This site on a Gins51 C-terminal domain-containing protein from Thermofilum poses a problem of mixed chemistry. Its helices display leucines and a phenylalanine, while the neighboring strands scatter charges among hydrophobic side chains. A 67-residue minibinder has to match both surfaces with two helices. The structures here are modeled, so every effect on binding is a prediction.

Target sequence: MSSSQVQSALFRELLSGELEPLERDFYRRVYQAVKEAERSGDKATAELLRNSVKLLFLLRLQKVLRKMAEGKETLPNVTDEEKTVIDFIKGVLSSLGEAPVAVKEQTRLQDLEEKSPETRKEESILVAFLKPYPRIVDRETALGPFKAGDLARIPRRIAEELSRENYVEIIG

Starting binder: SEEEIRILREQIERYARILDRAFNLFMEMAMAGEVTREEIERFNRFNERKVGRLEEMIEELERMAAQ

This is the structural model for those sequences.
Amino acid sequence: MSSSQVQSALFRELLSGELEPLERDFYRRVYQAVKEAERSGDKATAELLRNSVKLLFLLRLQKVLRKMAEGKETLPNVTDEEKTVIDFIKGVLSSLGEAPVAVKEQTRLQDLEEKSPETRKEESILVAFLKPYPRIVDRETALGPFKAGDLARIPRRIAEELSRENYVEIIG
Amino acid sequence: SEEEIRILREQIERYARILDRAFNLFMEMAMAGEVTREEIERFNRFNERKVGRLEEMIEELERMAAQ
């Protein structure tokens, strides 16, 4: 089990509205890989694995909760650990009485939707900072300061300038 | 040499922190619905390249330490 395998699973999960297939013992295999990396003194790999698997579990749990709220009785492609969590949640919901898993979707999400970020996308692009960069004053706006590893939507003109000097990588 | 090993180890740790920060920030944006499918695909390729580079650095360190 490598960090790239776990992160590949994470991105497949992110791009899908459904629970993607995972082997039933997937989390146990990742934990074994974390232990192996720790034993070999490879702290970087261990941290990458641990963080990636945590985010994968939370993303999948978010999907589980949404589907349970939609009234779905069974959920395909779950791991052993996820099955345990699902059964526990169902038990709690049953003990709360007559309120079964809600089938009706609340309109609150639609009512609370903010303006699309599309206006920002028209003049700005997403970049990842490879090095720290100080505060930028550009015309009527101020940007930053930025740390290495920051993501930001910045004006295309600035992004291209910083990319040429290897301060950022353009995501798009 | 011991100095080259120390320098490489420090570079690995710094690079891993940078990647971890970018990854976490991106995932926050993605889970909040603040990125497009195209941005997710592009970030996946960016992340794959950077994680691959990190793995190469770790393999080099292991080779140097095995002497």

Each candidate mutates the reference, meaning the best binder so far, and replaces it only if predicted to be better.

## Candidate 1: I40Q

Binder I40, on helix 2, rests against target L14 and L15. The I40Q variant is predicted to bind less strongly than the reference. Its placement is uncertain, but a polar amide is probably a poor partner for leucines.

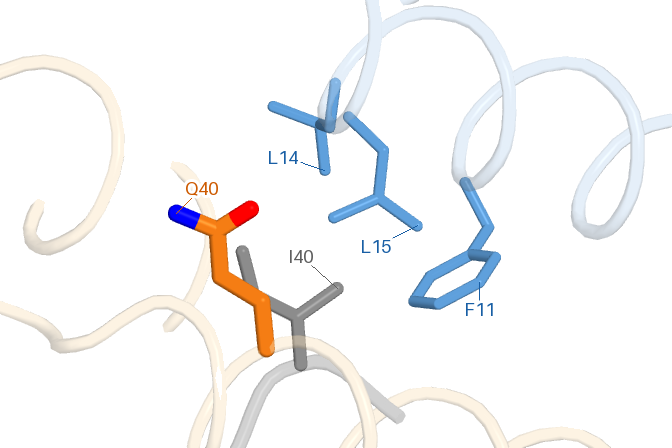
I40Q near target F11, L14 and L15, with the old side chain gray, the new one orange and target residues blue. In every panel, a dashed line is a polar contact in that particular model; the text follows the consensus of the predictions, so the two can differ.

## Candidate 2: R21K and E39K

Binder R21 on helix 1 forms a salt bridge with target D150, as E39 on helix 2 does with target R153. The sequence containing R21K and E39K is expected to bind more loosely. No reliable pose emerges. Repulsion between the new K39 and target R153 is plausible, though either mutation could contribute.

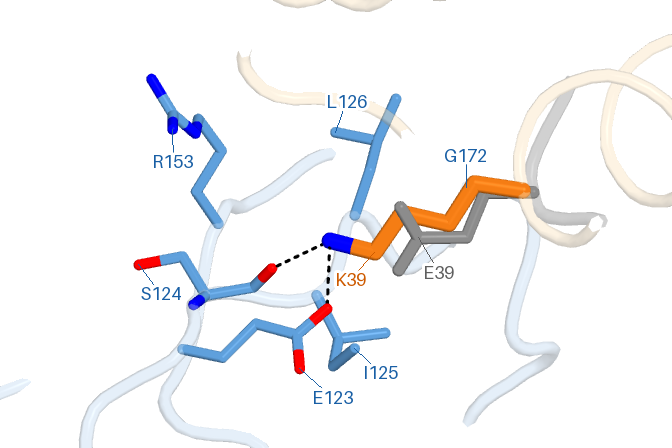
E39K near target L126, R153 and G172.

## Candidate 3: F23Y and M27L

On helix 1, F23 meets target Q7, L10, F11 and L55, while M27 meets target L10, L14 and L55. Together, F23Y and M27L are a predicted regression. The new contacts are unresolved, though burying tyrosine's hydroxyl may be costly.

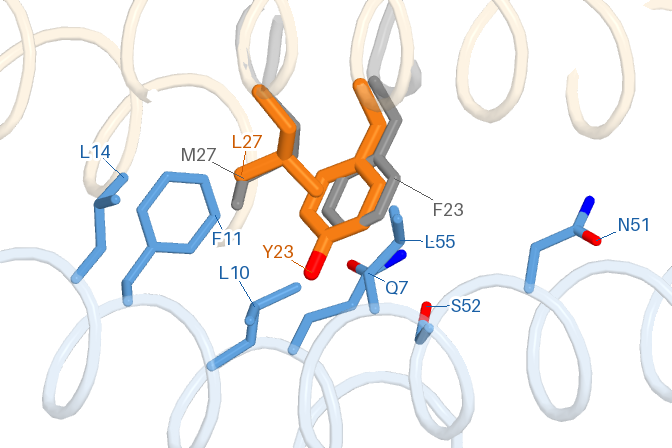
F23Y and M27L among target L10, F11, L14 and L55.

## Candidate 4: L25A

Binder L25, on helix 1, lies against target D150 and L151. With L25A, the binder's modeled hold is about unchanged, and the reference stays. Alanine still reaches L151. Binder M29 loses that contact, while R21 gains a hydrogen bond to the backbone of target A148. Leucine's bulk seems dispensable here.

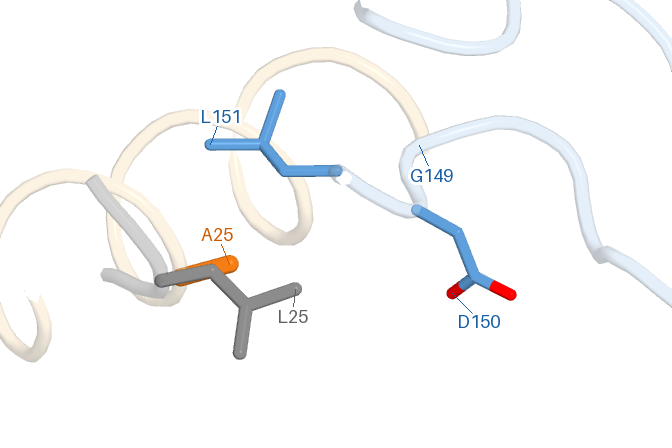
L25A beside target G149, D150 and L151.

## Candidate 5: M29F and N47Q

M29 on helix 1 touches target L126 and L151, and N47 on helix 2 hydrogen-bonds to target Q7. In the model, M29F with N47Q appears to compromise binding. Both side chains grow, but without a dependable structure the cause remains open.

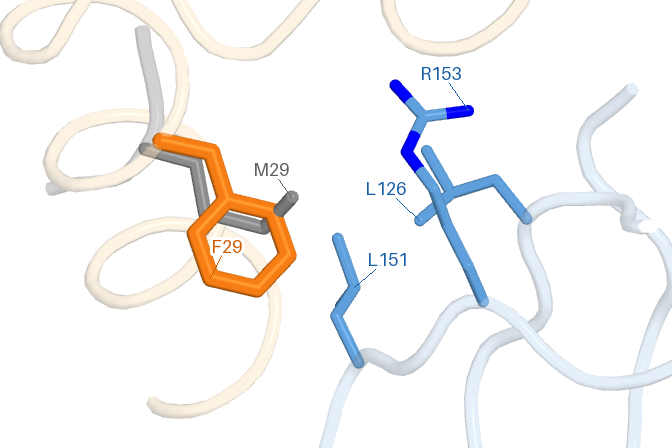
M29F near target L126, L151 and R153.

## Candidate 6: N47D and I58V

Along helix 2, N47 bonds to target Q7 and I58 leans on target D42. Introducing N47D and I58V gives a severely compromised predicted affinity. The binder's position is unclear. Aspartate adds a charge and loses the amide's hydrogen-bond donor, valine has less reach, and either could matter.

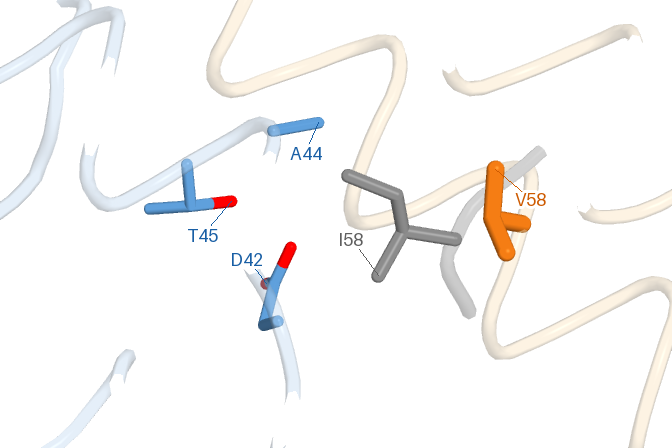
I58V, laid onto the earlier design's pose, near target D42, A44 and T45.

## Candidate 7: I40V

I40V shortens the side chain resting on target L14 and L15. This variant is predicted to bind about as strongly as the reference and is not kept. Valine touches both leucines, suggesting that, unlike glutamine, it preserves the hydrophobic character this spot needs.

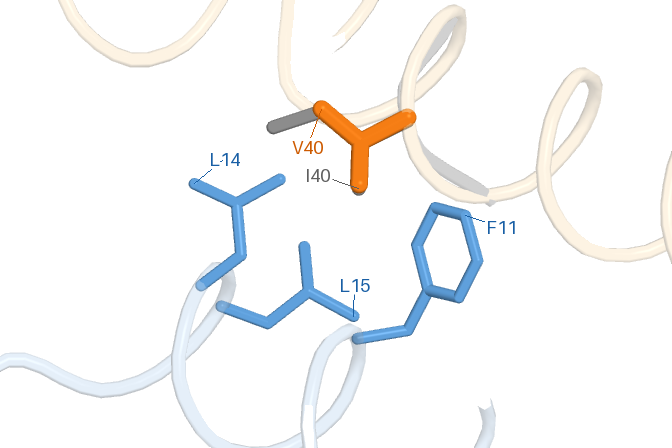
I40V beside target F11, L14 and L15.

## Candidate 8: I18S and M27V

On helix 1, I18 touches target A148, and M27 touches target L10, L14 and L55. The sequence containing I18S and M27V is computed to bind more tightly and becomes the reference.

Serine stays against A148, and valine keeps L10 and L55. Binder D20 now nestles against target L48 and N51, and binder M31 reaches target L59, although E55 loses its hydrogen bond to target S3. Smaller side chains may let the helix settle better, but neither mutation can take the credit alone.

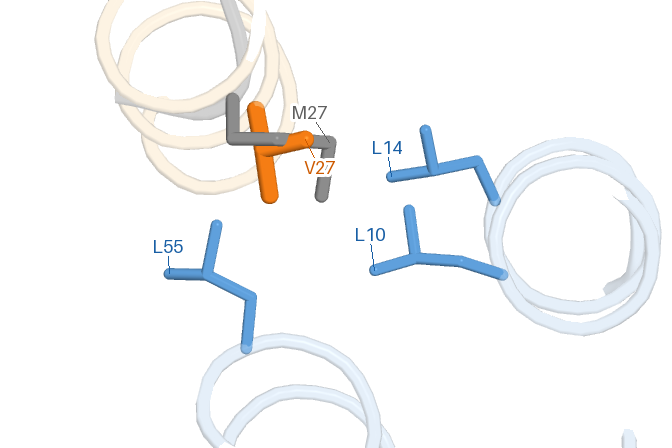
M27V near target L10, L14 and L55.

## Candidate 9: S18G and A22E

Binder S18 touches target A148, and A22, a turn along helix 1, shares a backbone hydrogen bond with target G149. S18G with A22E is a predicted step back. The bond survives, but glycine only grazes the target, and binder K50 loses its salt bridge to target E169. Glycine may destabilize the helix, or glutamate may sit poorly near target D150.

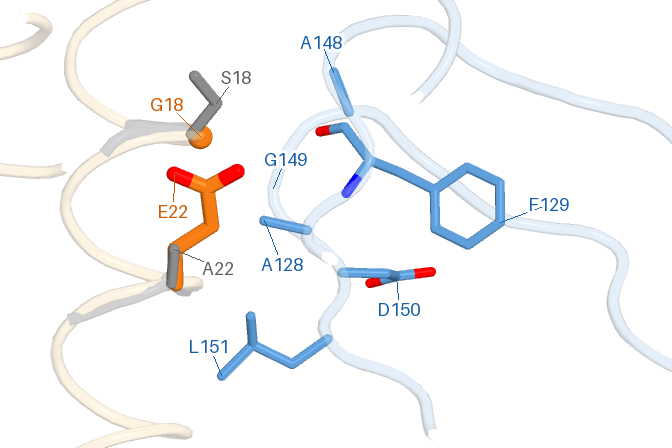
S18G and A22E near target A148, G149 and D150.

## Candidate 10: L25M and I40F

Binder L25 contacts target D150 and L151, while I40 currently rests on target L15. With L25M and I40F, the modeled hold loosens sharply. Methionine keeps the same partners, and phenylalanine spreads across target F11, L14, L15 and L109. However, binder A30 leaves L14 and binder R37 loses its bond to the L15 backbone, so the ring may be displacing its neighbors.

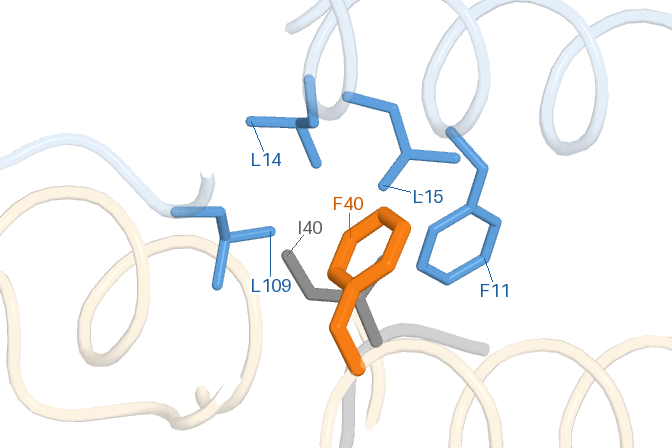
I40F among target F11, L14, L15 and L109.

## Candidate 11: A22S

Binder A22 sits against target G149, bonded backbone to backbone. In the model, A22S appears to boost binding, and it is carried forward. Serine keeps that bond and adds another from its hydroxyl to the G149 backbone, which binder S18 now bonds to as well. A small polar side chain likely suits this exposed backbone by satisfying it without crowding.

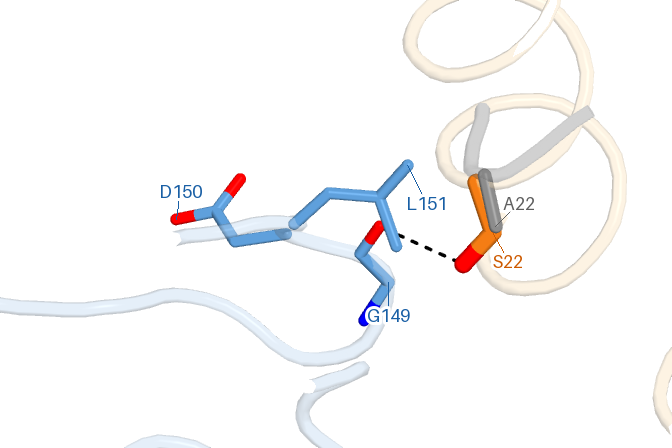
A22S beside target G149, D150 and L151.

## Candidate 12: G33S and E39R

G33, in the binder's loop, has no lasting target contact, while E39 pairs with target R153. Introducing G33S and E39R greatly reduces predicted affinity. The resulting geometry is uncertain. Arginine facing arginine probably repels, though the loop may also miss glycine's flexibility.

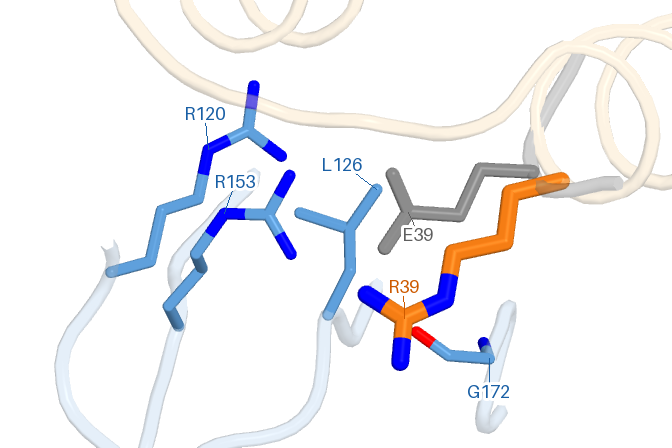
E39R, laid onto the earlier design's pose, near target R120, L126 and R153.

## Candidate 13: G33D and K50F

Binder G33 has no regular partner, and K50 on helix 2 now only brushes target L130 and E169. The variant with G33D and K50F is predicted to bind less strongly. Phenylalanine settles on L130, and aspartate grazes target K115. These contacts do not explain the loss.

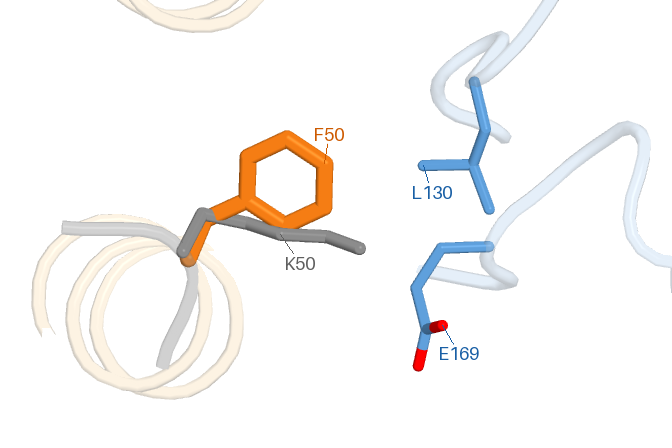
K50F near target L130 and E169.

## Candidate 14: E39M

E39M, on its own, removes the carboxylate paired with target R153. This sequence is expected to bind far more loosely. Methionine touches target L126 and G172, but the salt bridge is gone and binder L25 slips off target D150. Hydrophobic contact apparently cannot replace the charge pair.

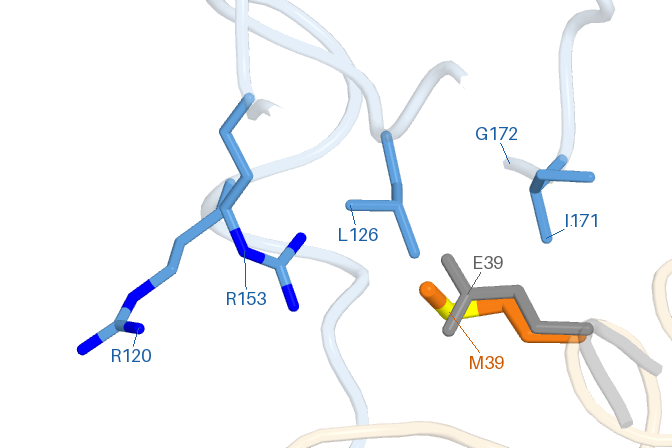
E39M near target L126, R153 and G172.

## Candidate 15: F26I and E55S

F26 on helix 1 spans target F11, L126 and L151, while E55 on helix 2 skims target S3. F26I with E55S is a computed regression. Isoleucine loses L126, which binder E39 now touches, and serine finds no stable partner. The aromatic ring's reach may matter, though this pair cannot establish it.

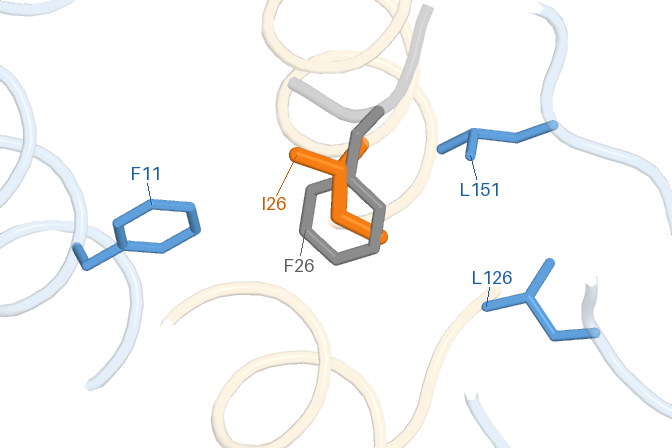
F26I among target F11, L126 and L151.

## Candidate 16: F46L and K50P

On helix 2, F46 covers target A128, E169 and I171, and K50 lightly touches target L130 and E169. With F46L and K50P, the predicted hold weakens greatly. Leucine loses A128, and proline makes no persistent contact. Binder F43 and I58 also leave target L151 and D42, respectively. Such scattered losses would fit proline distorting the helix, although F46L may contribute.

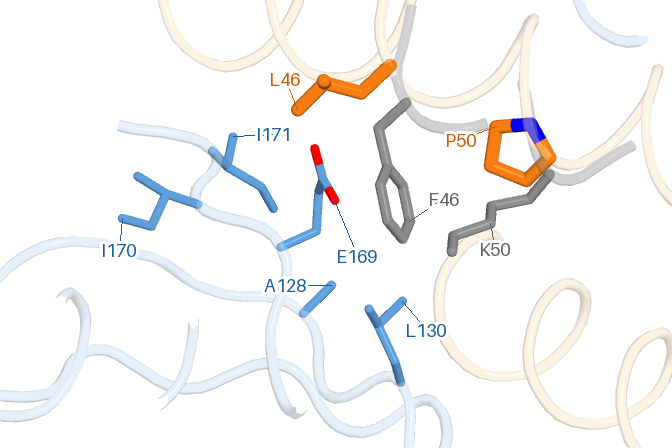
F46L and K50P near target A128, L130, E169 and I171.

## Candidate 17: D20N and F23L

On helix 1, D20 hydrogen-bonds to target N51, and F23 presses against target Q7, L10, F11, S52 and L55. In the model, D20N with F23L appears to boost binding greatly, and both join the reference.

Asparagine keeps the N51 bond and adds contact with target L48, while leucine retains the hydrophobic partners L10, F11 and L55. Binder N24 gains a hydrogen bond to N51, and the backbone of binder M31 gains one to target Q62. Removing a charge, trimming a ring, or both may seat helix 1 more snugly.

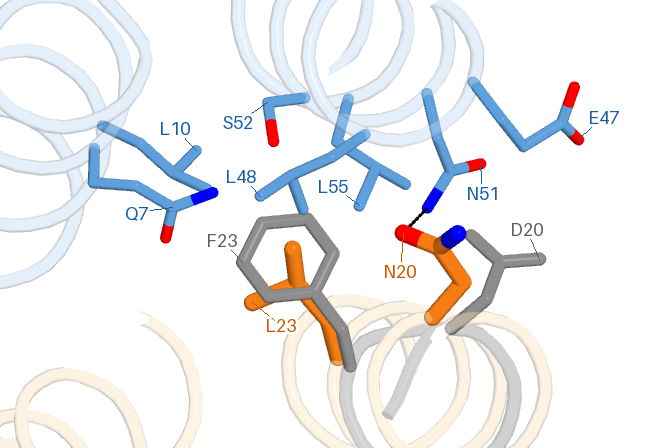
D20N and F23L near target L10, L48, N51 and L55.

## Candidate 18: R21E and N44L

Binder R21 pairs with target D150 but lies near the positive target K147. N44, on helix 2, touches target F11. Introducing R21E and N44L lowers predicted affinity. Leucine keeps F11, while glutamate now faces the like charge of D150. Trading that salt bridge for repulsion is a likely cause, though it is not tested alone.

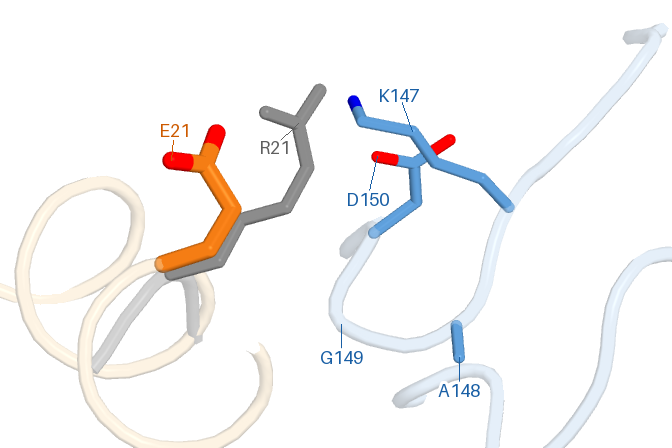
R21E near target K147, G149 and D150.

## Candidate 19: E39Q and N47L

Binder E39 pairs with target R153, and N47 bonds to target Q7 while touching target F11. The variant with E39Q and N47L is predicted to bind far less strongly. Glutamine bonds to the backbone of target G172 instead, and leucine touches Q7 and F11 without a hydrogen bond. Both lost polar interactions may count.

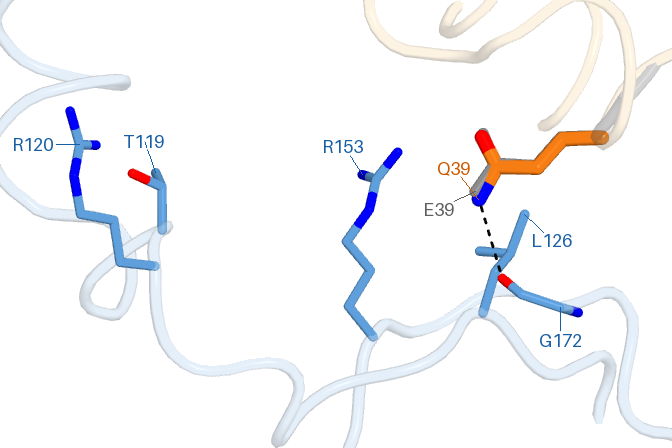
E39Q near target L126, R153 and G172.

## What this target wants

The best design is candidate 17, carrying I18S, D20N, A22S, F23L and M27V. It is predicted to bind far better than the start, with a confidently modeled interface.

Final binder: SEEEIRILREQIERYARSLNRSLNLFVEMAMAGEVTREEIERFNRFNERKVGRLEEMIEELERMAAQ

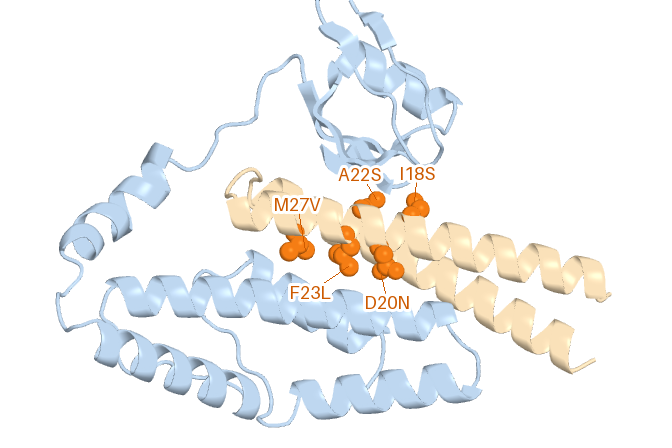
The final complex, with the target pale blue, the binder pale orange and side chains that differ from the start as orange spheres.

On binder helix 1, the predictions favor modest aliphatic side chains, L23 and V27, against target L10 and L55. They also favor serines at 18 and 22 beside the backbone of target G149, and a neutral amide at 20 facing target N51. Of these mutations, only A22S is tested alone. Binder F26, F43 and F46 cover the target's strands in the best model.

On helix 2, the clearest predicted preference is glutamate at 39, opposite target R153, since every candidate replacing it fares worse. Position 40 suits isoleucine or valine against target L14 and L15. Paired mutations give more tentative support for keeping binder R21 opposite target D150, binder N47 opposite target Q7, and glycine at loop position 33.

The predictions argue against glutamine at 40 and, less directly, against a bulky ring there, proline within helix 2, or charge reversal at binder 21 and 39. Overall, they favor well-fitted hydrophobic groups and satisfied polar partners over added bulk.